The target is 30S ribosomal protein S6 from Treponema pectinovorum.

Target sequence: MRKYELMTIFPIEEDKFKTASDAVRAVLAKFGATVDKEESYGDRDLTYVINKNKRGRFLLLTVSANPAKISEIETQLKLTNNLLKWLFVKIEDEKNN

Starting nanobody, numbered sequentially along the chain: QVQLQESGGGLVQAGGSLKLSCTASGLIFEDYAMGWFRQIARKKREFVASIIFLGLIKNYLDSVKGRFIISRDDAKNTLYLQMNSLKPEDTAVYYCAAKRGLRLRPSEDDFSYWGQGTQVTVSS

This is the structural model for those sequences.
Amino acid sequence: MRKYELMTIFPIEEDKFKTASDAVRAVLAKFGATVDKEESYGDRDLTYVINKNKRGRFLLLTVSANPAKISEIETQLKLTNNLLKWLFVKIEDEKNN
Amino acid sequence: QVQLQESGGGLVQAGGSLKLSCTASGLIFEDYAMGWFRQIARKKREFVASIIFLGLIKNYLDSVKGRFIISRDDAKNTLYLQMNSLKPEDTAVYYCAAKRGLRLRPSEDDFSYWGQGTQVTVSS
Repeated sequence: MRKYELMTIFPIEEDKFKTASDAVRAVLAKFGATVDKEESYGDRDLTYVINKNKRGRFLLLTVSANPAKISEIETQLKLTNNLLKWLFVKIEDEKNN
Repeated sequence: QVQLQESGGGLVQAGGSLKLSCTASGLIFEDYAMGWFRQIARKKREFVASIIFLGLIKNYLDSVKGRFIISRDDAKNTLYLQMNSLKPEDTAVYYCAAKRGLRLRPSEDDFSYWGQGTQVTVSS
């Protein structure tokens, strides 16, 4: 298990945000990943329009995941409705791997 | 292996503009949070600006907000700081800094890699 940071952007409409953020958590859980921390980065204007959204709700997840599963998780995130954009970054972890 | 090199410092009159550059090597640039700090002699380094997440999230020290613009060109592995409406109080050594990840922390302790610094001097 390695530590990752996953930044996500959702629509600002509350129902779309909740459904999509729950779907992201479900994808993570499906592949044995855990969300260790969640930080809201708020609603922000987007540099460019994404799927007809001019603003987005930014959520940073700190995730423990199996490196071998990251590609599969990313494939499922691509298929997640109302997930406007995302980026996984592997971070240096104090836990030895 | 990560190396950061600043350029573009110099002497400028108050009200003027200057653009700093920082070229990075030895990293996958988009994976890194990038920032600018400045140091006035005998003081702790002060956070100036940061940029993360492909440039979608930018943060600024309140006193430079509206005057300074941080940007990045991931294809060139280069971080920029456009400094406009410069004031004598902006006189400092400016440092480029990097850390792996997407977390926002305006503390010098959060950044792992640093450039050598470039002097900016703003005269009256």

All structures and binding outcomes here are computed predictions, not measurements.

## Variant 1: Arg103Phe

The predicted effect of Arg103Phe on binding, judged against the starting design as reference, is a reduction. In CDR3, Arg103 forms salt bridges with target Glu5 and Glu39, despite lying near Lys37. Phenylalanine cannot pair with these acids, a plausible cost, though the variant has no reliable pose to inspect.

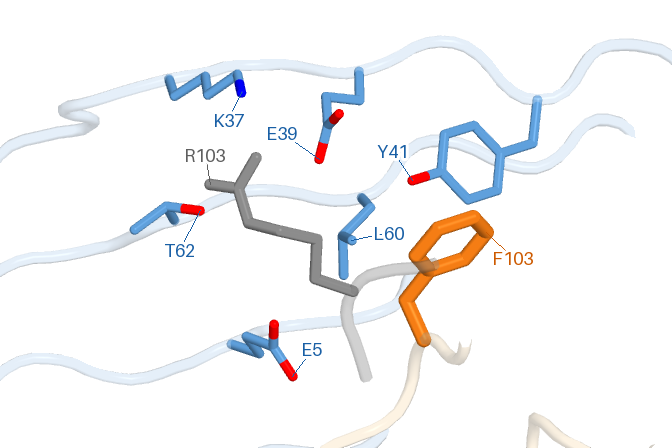
Arg103Phe near target Glu5, Lys37 and Glu39, with the old side chain gray, the new one orange and target residues blue. Throughout, dashed lines are the polar contacts of just the one model drawn; the description keeps to bonds found in a majority of the models.

## Variant 2: Gly101Ser

The model says Gly101Ser weakens the interface. Gly101 in CDR3 only grazes target Glu5, Val89 and Ile91. The serine variant cannot be placed with confidence; the loop may need a backbone shape that glycine adopts more easily.

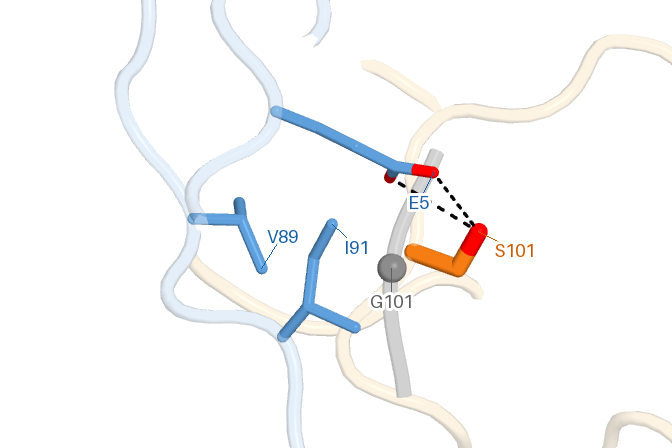
Gly101Ser beside target Glu5, Val89 and Ile91.

## Variant 3: Arg100Ser and Arg103Asn

Together, Arg100Ser and Arg103Asn are likely detrimental to binding. They remove one arginine that hydrogen-bonds to the backbone of target Lys90 and another that pairs with Glu5 and Glu39. No dependable pose emerges, and the two effects cannot be separated.

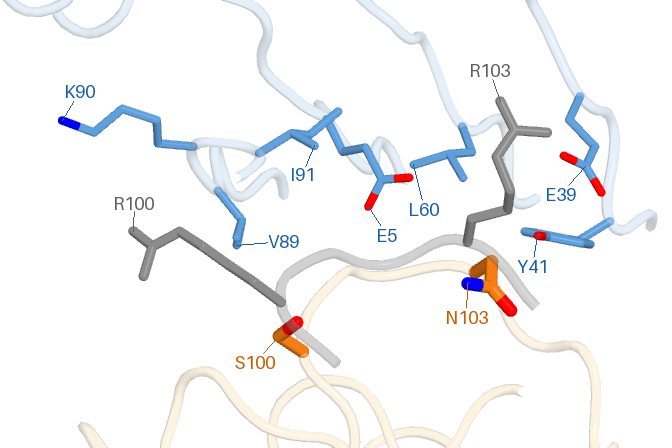
Arg100Ser and Arg103Asn with target Glu5, Glu39 and Lys90.

## Variant 4: Leu56Phe

The computed effect of Leu56Phe on binding is an improvement. In CDR2, leucine rests against target Phe58 and Lys85. Phenylalanine keeps both and adds Ile9, Leu46, Thr47, Tyr48 and Ile50, suggesting that its ring fills a largely hydrophobic pocket. This variant becomes the reference.

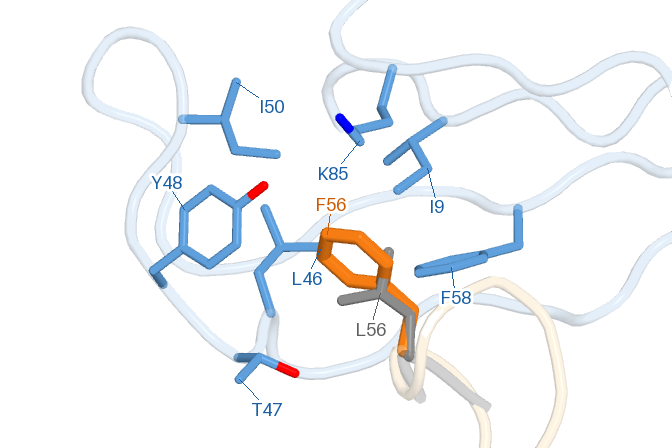
Leu56Phe among target Ile9, Leu46, Tyr48 and Phe58.

## Variant 5: Gly101Asn

According to the model, Gly101Asn greatly weakens the interface. Glycine's light contact with the target offers little explanation, and the variant's placement is uncertain. As with serine, a disturbed CDR3 conformation is possible.

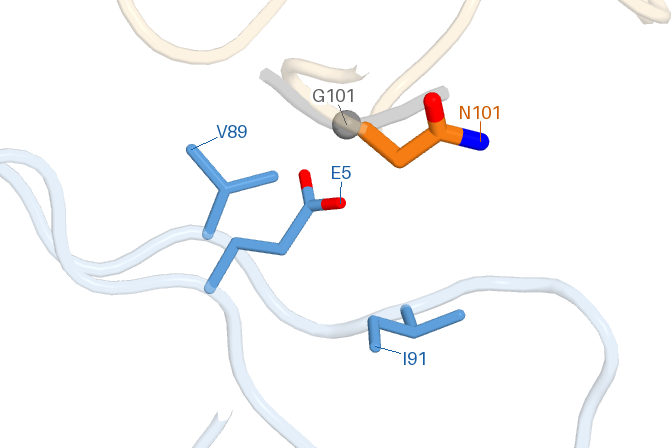
Gly101Asn near target Glu5, Val89 and Ile91.

## Variant 6: Leu102Asn

Relative to the reference, Leu102Asn is expected to impair binding. This CDR3 leucine lies against target Glu5, Met7 and Val89. Asparagine adds hydrogen bonds to the backbones of target Glu5 and Leu87 but keeps only the Met7 packing. The new bonds apparently do not repay burying a polar amide.

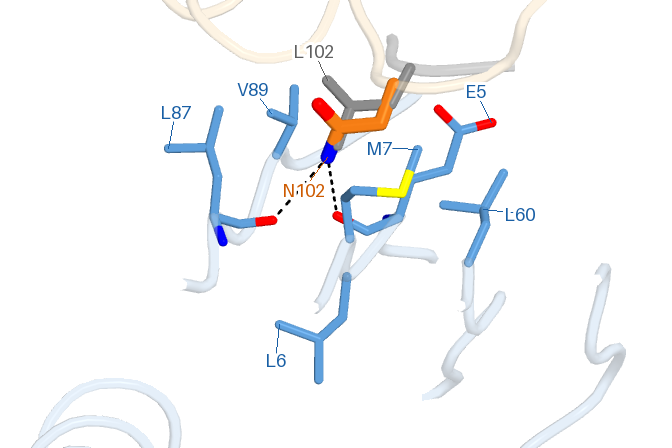
Leu102Asn with target Glu5, Met7, Leu87 and Val89.

## Variant 7: Asp31Tyr

The modelled effect of Asp31Tyr is better binding. Both side chains touch target Val89 from CDR1, and binder Arg100 now meets that valine too. An aromatic ring probably suits this nonpolar spot better than a carboxylate. Tyr31 joins Phe56 in the reference.

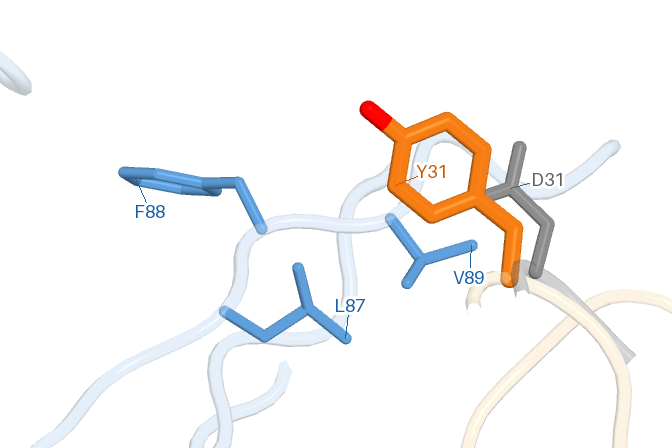
Asp31Tyr beside target Leu87, Phe88 and Val89.

## Variant 8: Phe56Trp and Gly101Ala

The model finds that Phe56Trp with Gly101Ala weakens the interface. Trp56 retains the pocket contacts and hydrogen-bonds to target Thr47, while Ala101 makes little contact. Binder Leu102 gains target Leu60, but binder Ile57 and Arg100 lose their packing against Phe58 and Val89, respectively. Either substitution could be responsible.

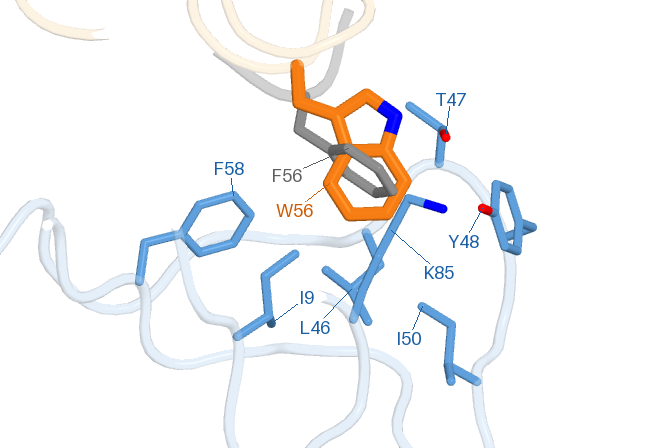
Phe56Trp among target Ile9, Thr47, Tyr48 and Phe58.

## Variant 9: Gly101Asn

Gly101Asn, now tested with Tyr31 present, is predicted to be very detrimental to binding. Asparagine itself hardly engages the target, but its neighbors rearrange. The backbones of binder Leu102 and Leu104 bond to target Tyr41, binder Arg103 loses its backbone bond to Glu5, and binder Tyr31 leaves Val89. This suggests a displaced CDR3.

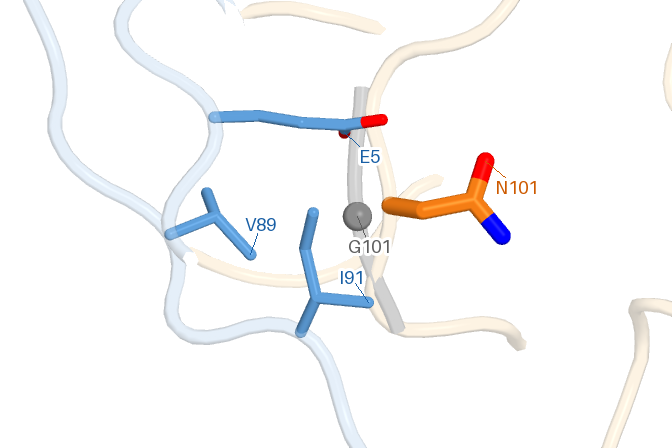
Gly101Asn with target Glu5, Val89 and Ile91.

## Variant 10: Phe56Ile

Judged against the reference, the effect of Phe56Ile is a drop in predicted binding. Isoleucine reaches only target Phe58, giving up Ile9, Leu46, Thr47, Tyr48 and Lys85. Like the original leucine, it seems too small for the pocket.

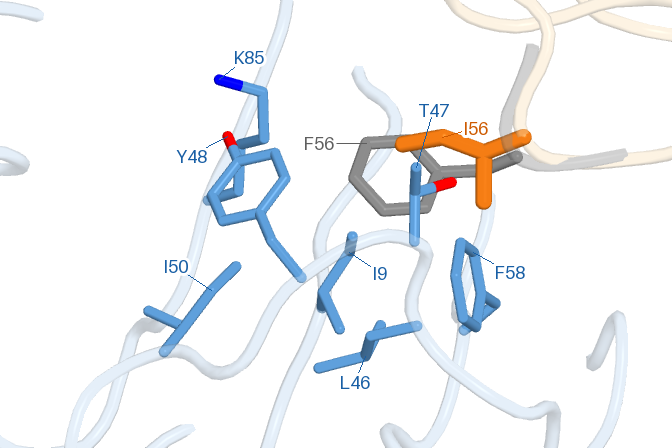
Phe56Ile among target Ile9, Leu46, Tyr48 and Phe58.

## Variant 11: Gly101Arg

The model says Gly101Arg weakens the interface. Arginine gains a salt bridge to target Glu5, and binder Arg100 reaches target Glu92, so the contacts do not explain the result. Losing glycine's backbone freedom may outweigh these gains.

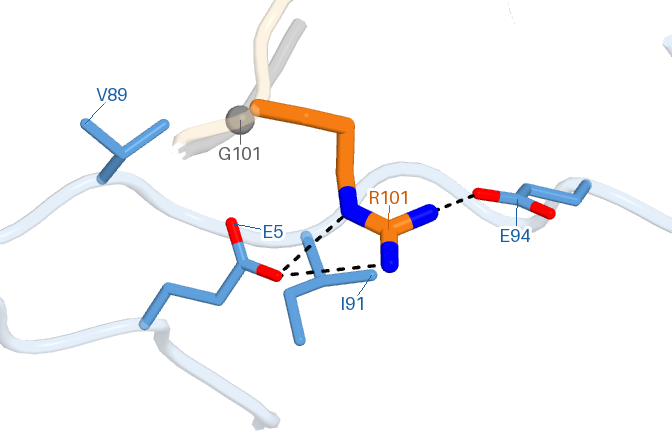
Gly101Arg near target Glu5, Val89, Ile91 and Glu94.

## Variant 12: Leu102Val

Leu102Val is likely neutral for binding. Valine keeps the backbone hydrogen bond to target Glu5 and the contact with Met7, but no longer packs against Glu5 or Val89. Set beside asparagine, this suggests that nonpolar character matters more here than reach. The reference keeps leucine.

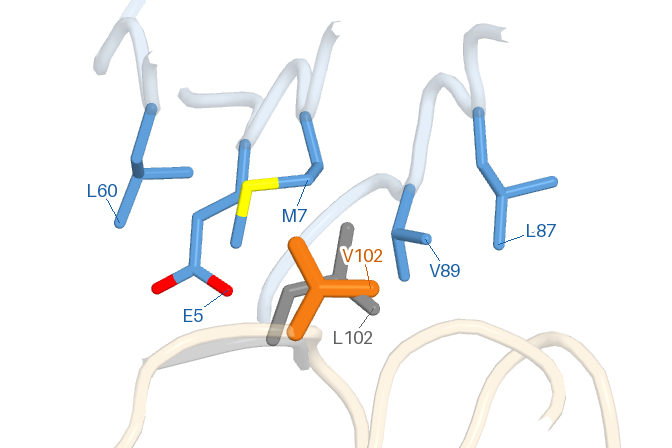
Leu102Val with target Glu5, Met7 and Val89.

## Variant 13: Ile57Trp

The predicted effect of Ile57Trp on binding is a large reduction. In CDR2, isoleucine sits against target Tyr41, Arg44 and Phe58. Tryptophan loses Phe58, and neighboring binder Phe56 loses target Ile9. The bulky indole may keep the loop from seating fully.

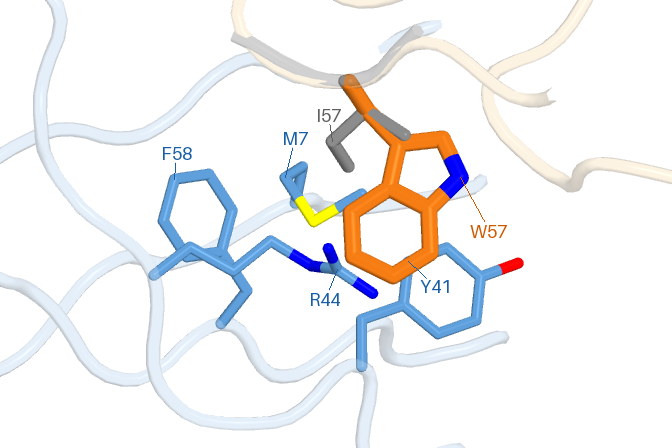
Ile57Trp beside target Tyr41, Arg44 and Phe58.

## Variant 14: Ile57Trp and Arg103Trp

In the model, Ile57Trp with Arg103Trp severely weakens the interface. No trustworthy pose results. Tryptophan cannot replace arginine's salt bridges to target Glu5 and Glu39, but Ile57Trp is already very costly alone, so the share due to Arg103Trp is unknown.

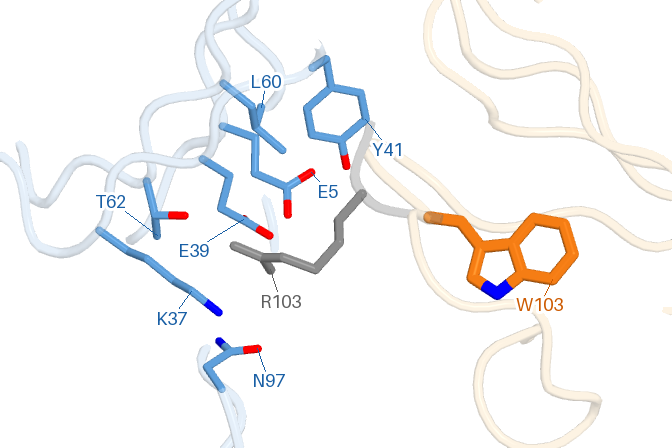
Arg103Trp, laid onto the earlier design's pose, near target Glu5, Lys37 and Glu39.

## Variant 15: Phe53Trp and Phe111Tyr

Phe53Trp with Phe111Tyr is expected to benefit binding. In CDR2, Trp53 keeps target Met7 and Leu87 while giving up Ile9 and Phe58, and the backbones of binder Leu54 and Gly55 gain hydrogen bonds to target Thr47. In CDR3, neither residue at position 111 makes lasting target contact. Both substitutions enter the reference.

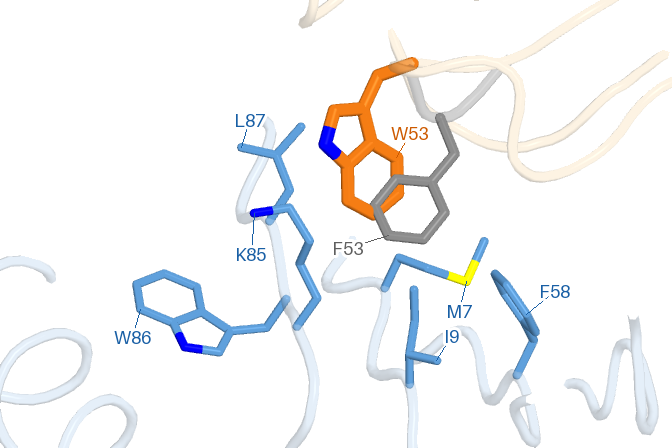
Phe53Trp among target Met7, Ile9, Phe58 and Leu87.

## Variant 16: Trp53Phe

The computed effect of Trp53Phe, with Tyr111 retained, is reduced binding. Phenylalanine recovers target Ile9 and Phe58, and binder Leu104 bonds to target Tyr41, but the backbone bonds to Thr47 disappear. This isolates a benefit from Trp53, which may work by positioning CDR2 against target Thr47.

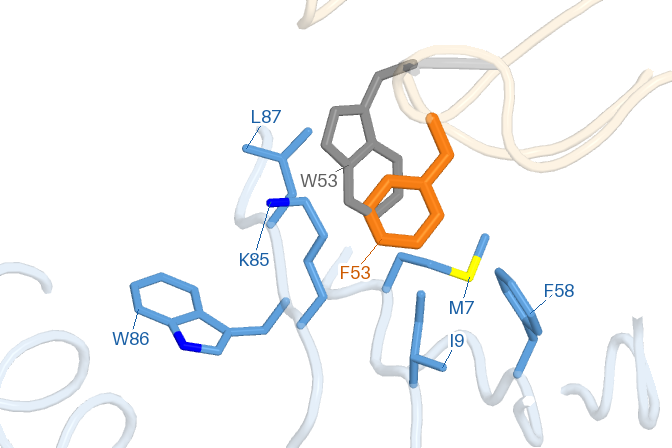
Trp53Phe among target Met7, Ile9, Phe58 and Leu87.

## Variant 17: Glu30Arg

The model says Glu30Arg leaves the interface about as strong as before. In CDR1, glutamate only brushes target Leu87, whereas arginine lies against it, and binder Leu102 adds packing with target Glu5 and Leu60. These contacts bring no clear gain, and Glu30 stays.

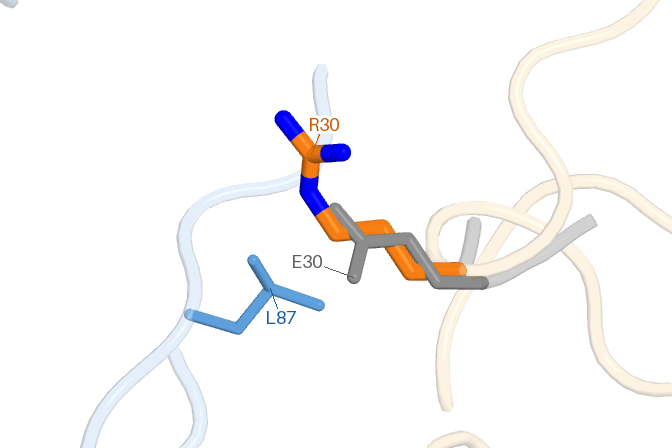
Glu30Arg beside target Leu87.

## Final design

The best design is variant 15, carrying Asp31Tyr, Phe53Trp, Leu56Phe and Phe111Tyr. Its interface is confidently modelled, and its predicted binding is far better than that of the starting nanobody.

Final sequence: QVQLQESGGGLVQAGGSLKLSCTASGLIFEYYAMGWFRQIARKKREFVASIIWLGFIKNYLDSVKGRFIISRDDAKNTLYLQMNSLKPEDTAVYYCAAKRGLRLRPSEDDYSYWGQGTQVTVSS

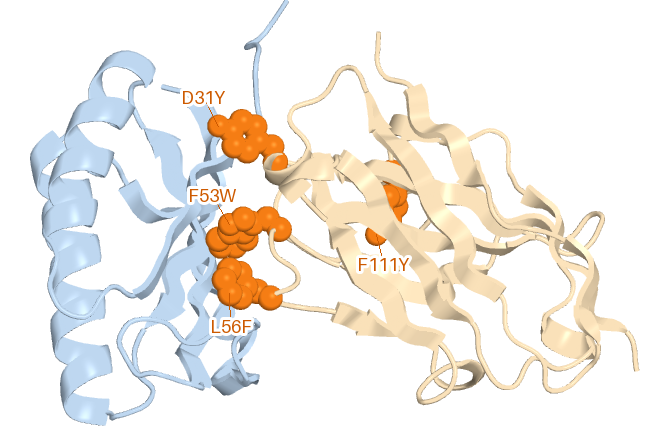
The final complex, with the target pale blue, the binder pale orange and side chains that differ from the start as orange spheres.

## What this target wants

The predictions favor aromatic side chains at three binder positions. Phe56 fills the pocket around target Ile9, Leu46, Tyr48 and Phe58, where leucine and isoleucine do less well. Trp53 covers target Met7 and Leu87 and appears to support backbone bonds to Thr47. Tyr31 covers target Leu87 and Val89. Tyr111 has no demonstrated benefit of its own.

In CDR3, they favor Arg103 opposite target Glu5 and Glu39, and a nonpolar leucine or valine at 102 against target Met7. Binder Arg100 bonds to the backbone of target Lys90, though it is never tested alone.

They argue against removing the charge at binder position 103, putting a polar amide at 102, enlarging Ile57 to tryptophan, or replacing Gly101, which scarcely touches the target yet fares worse in every variant that changes it.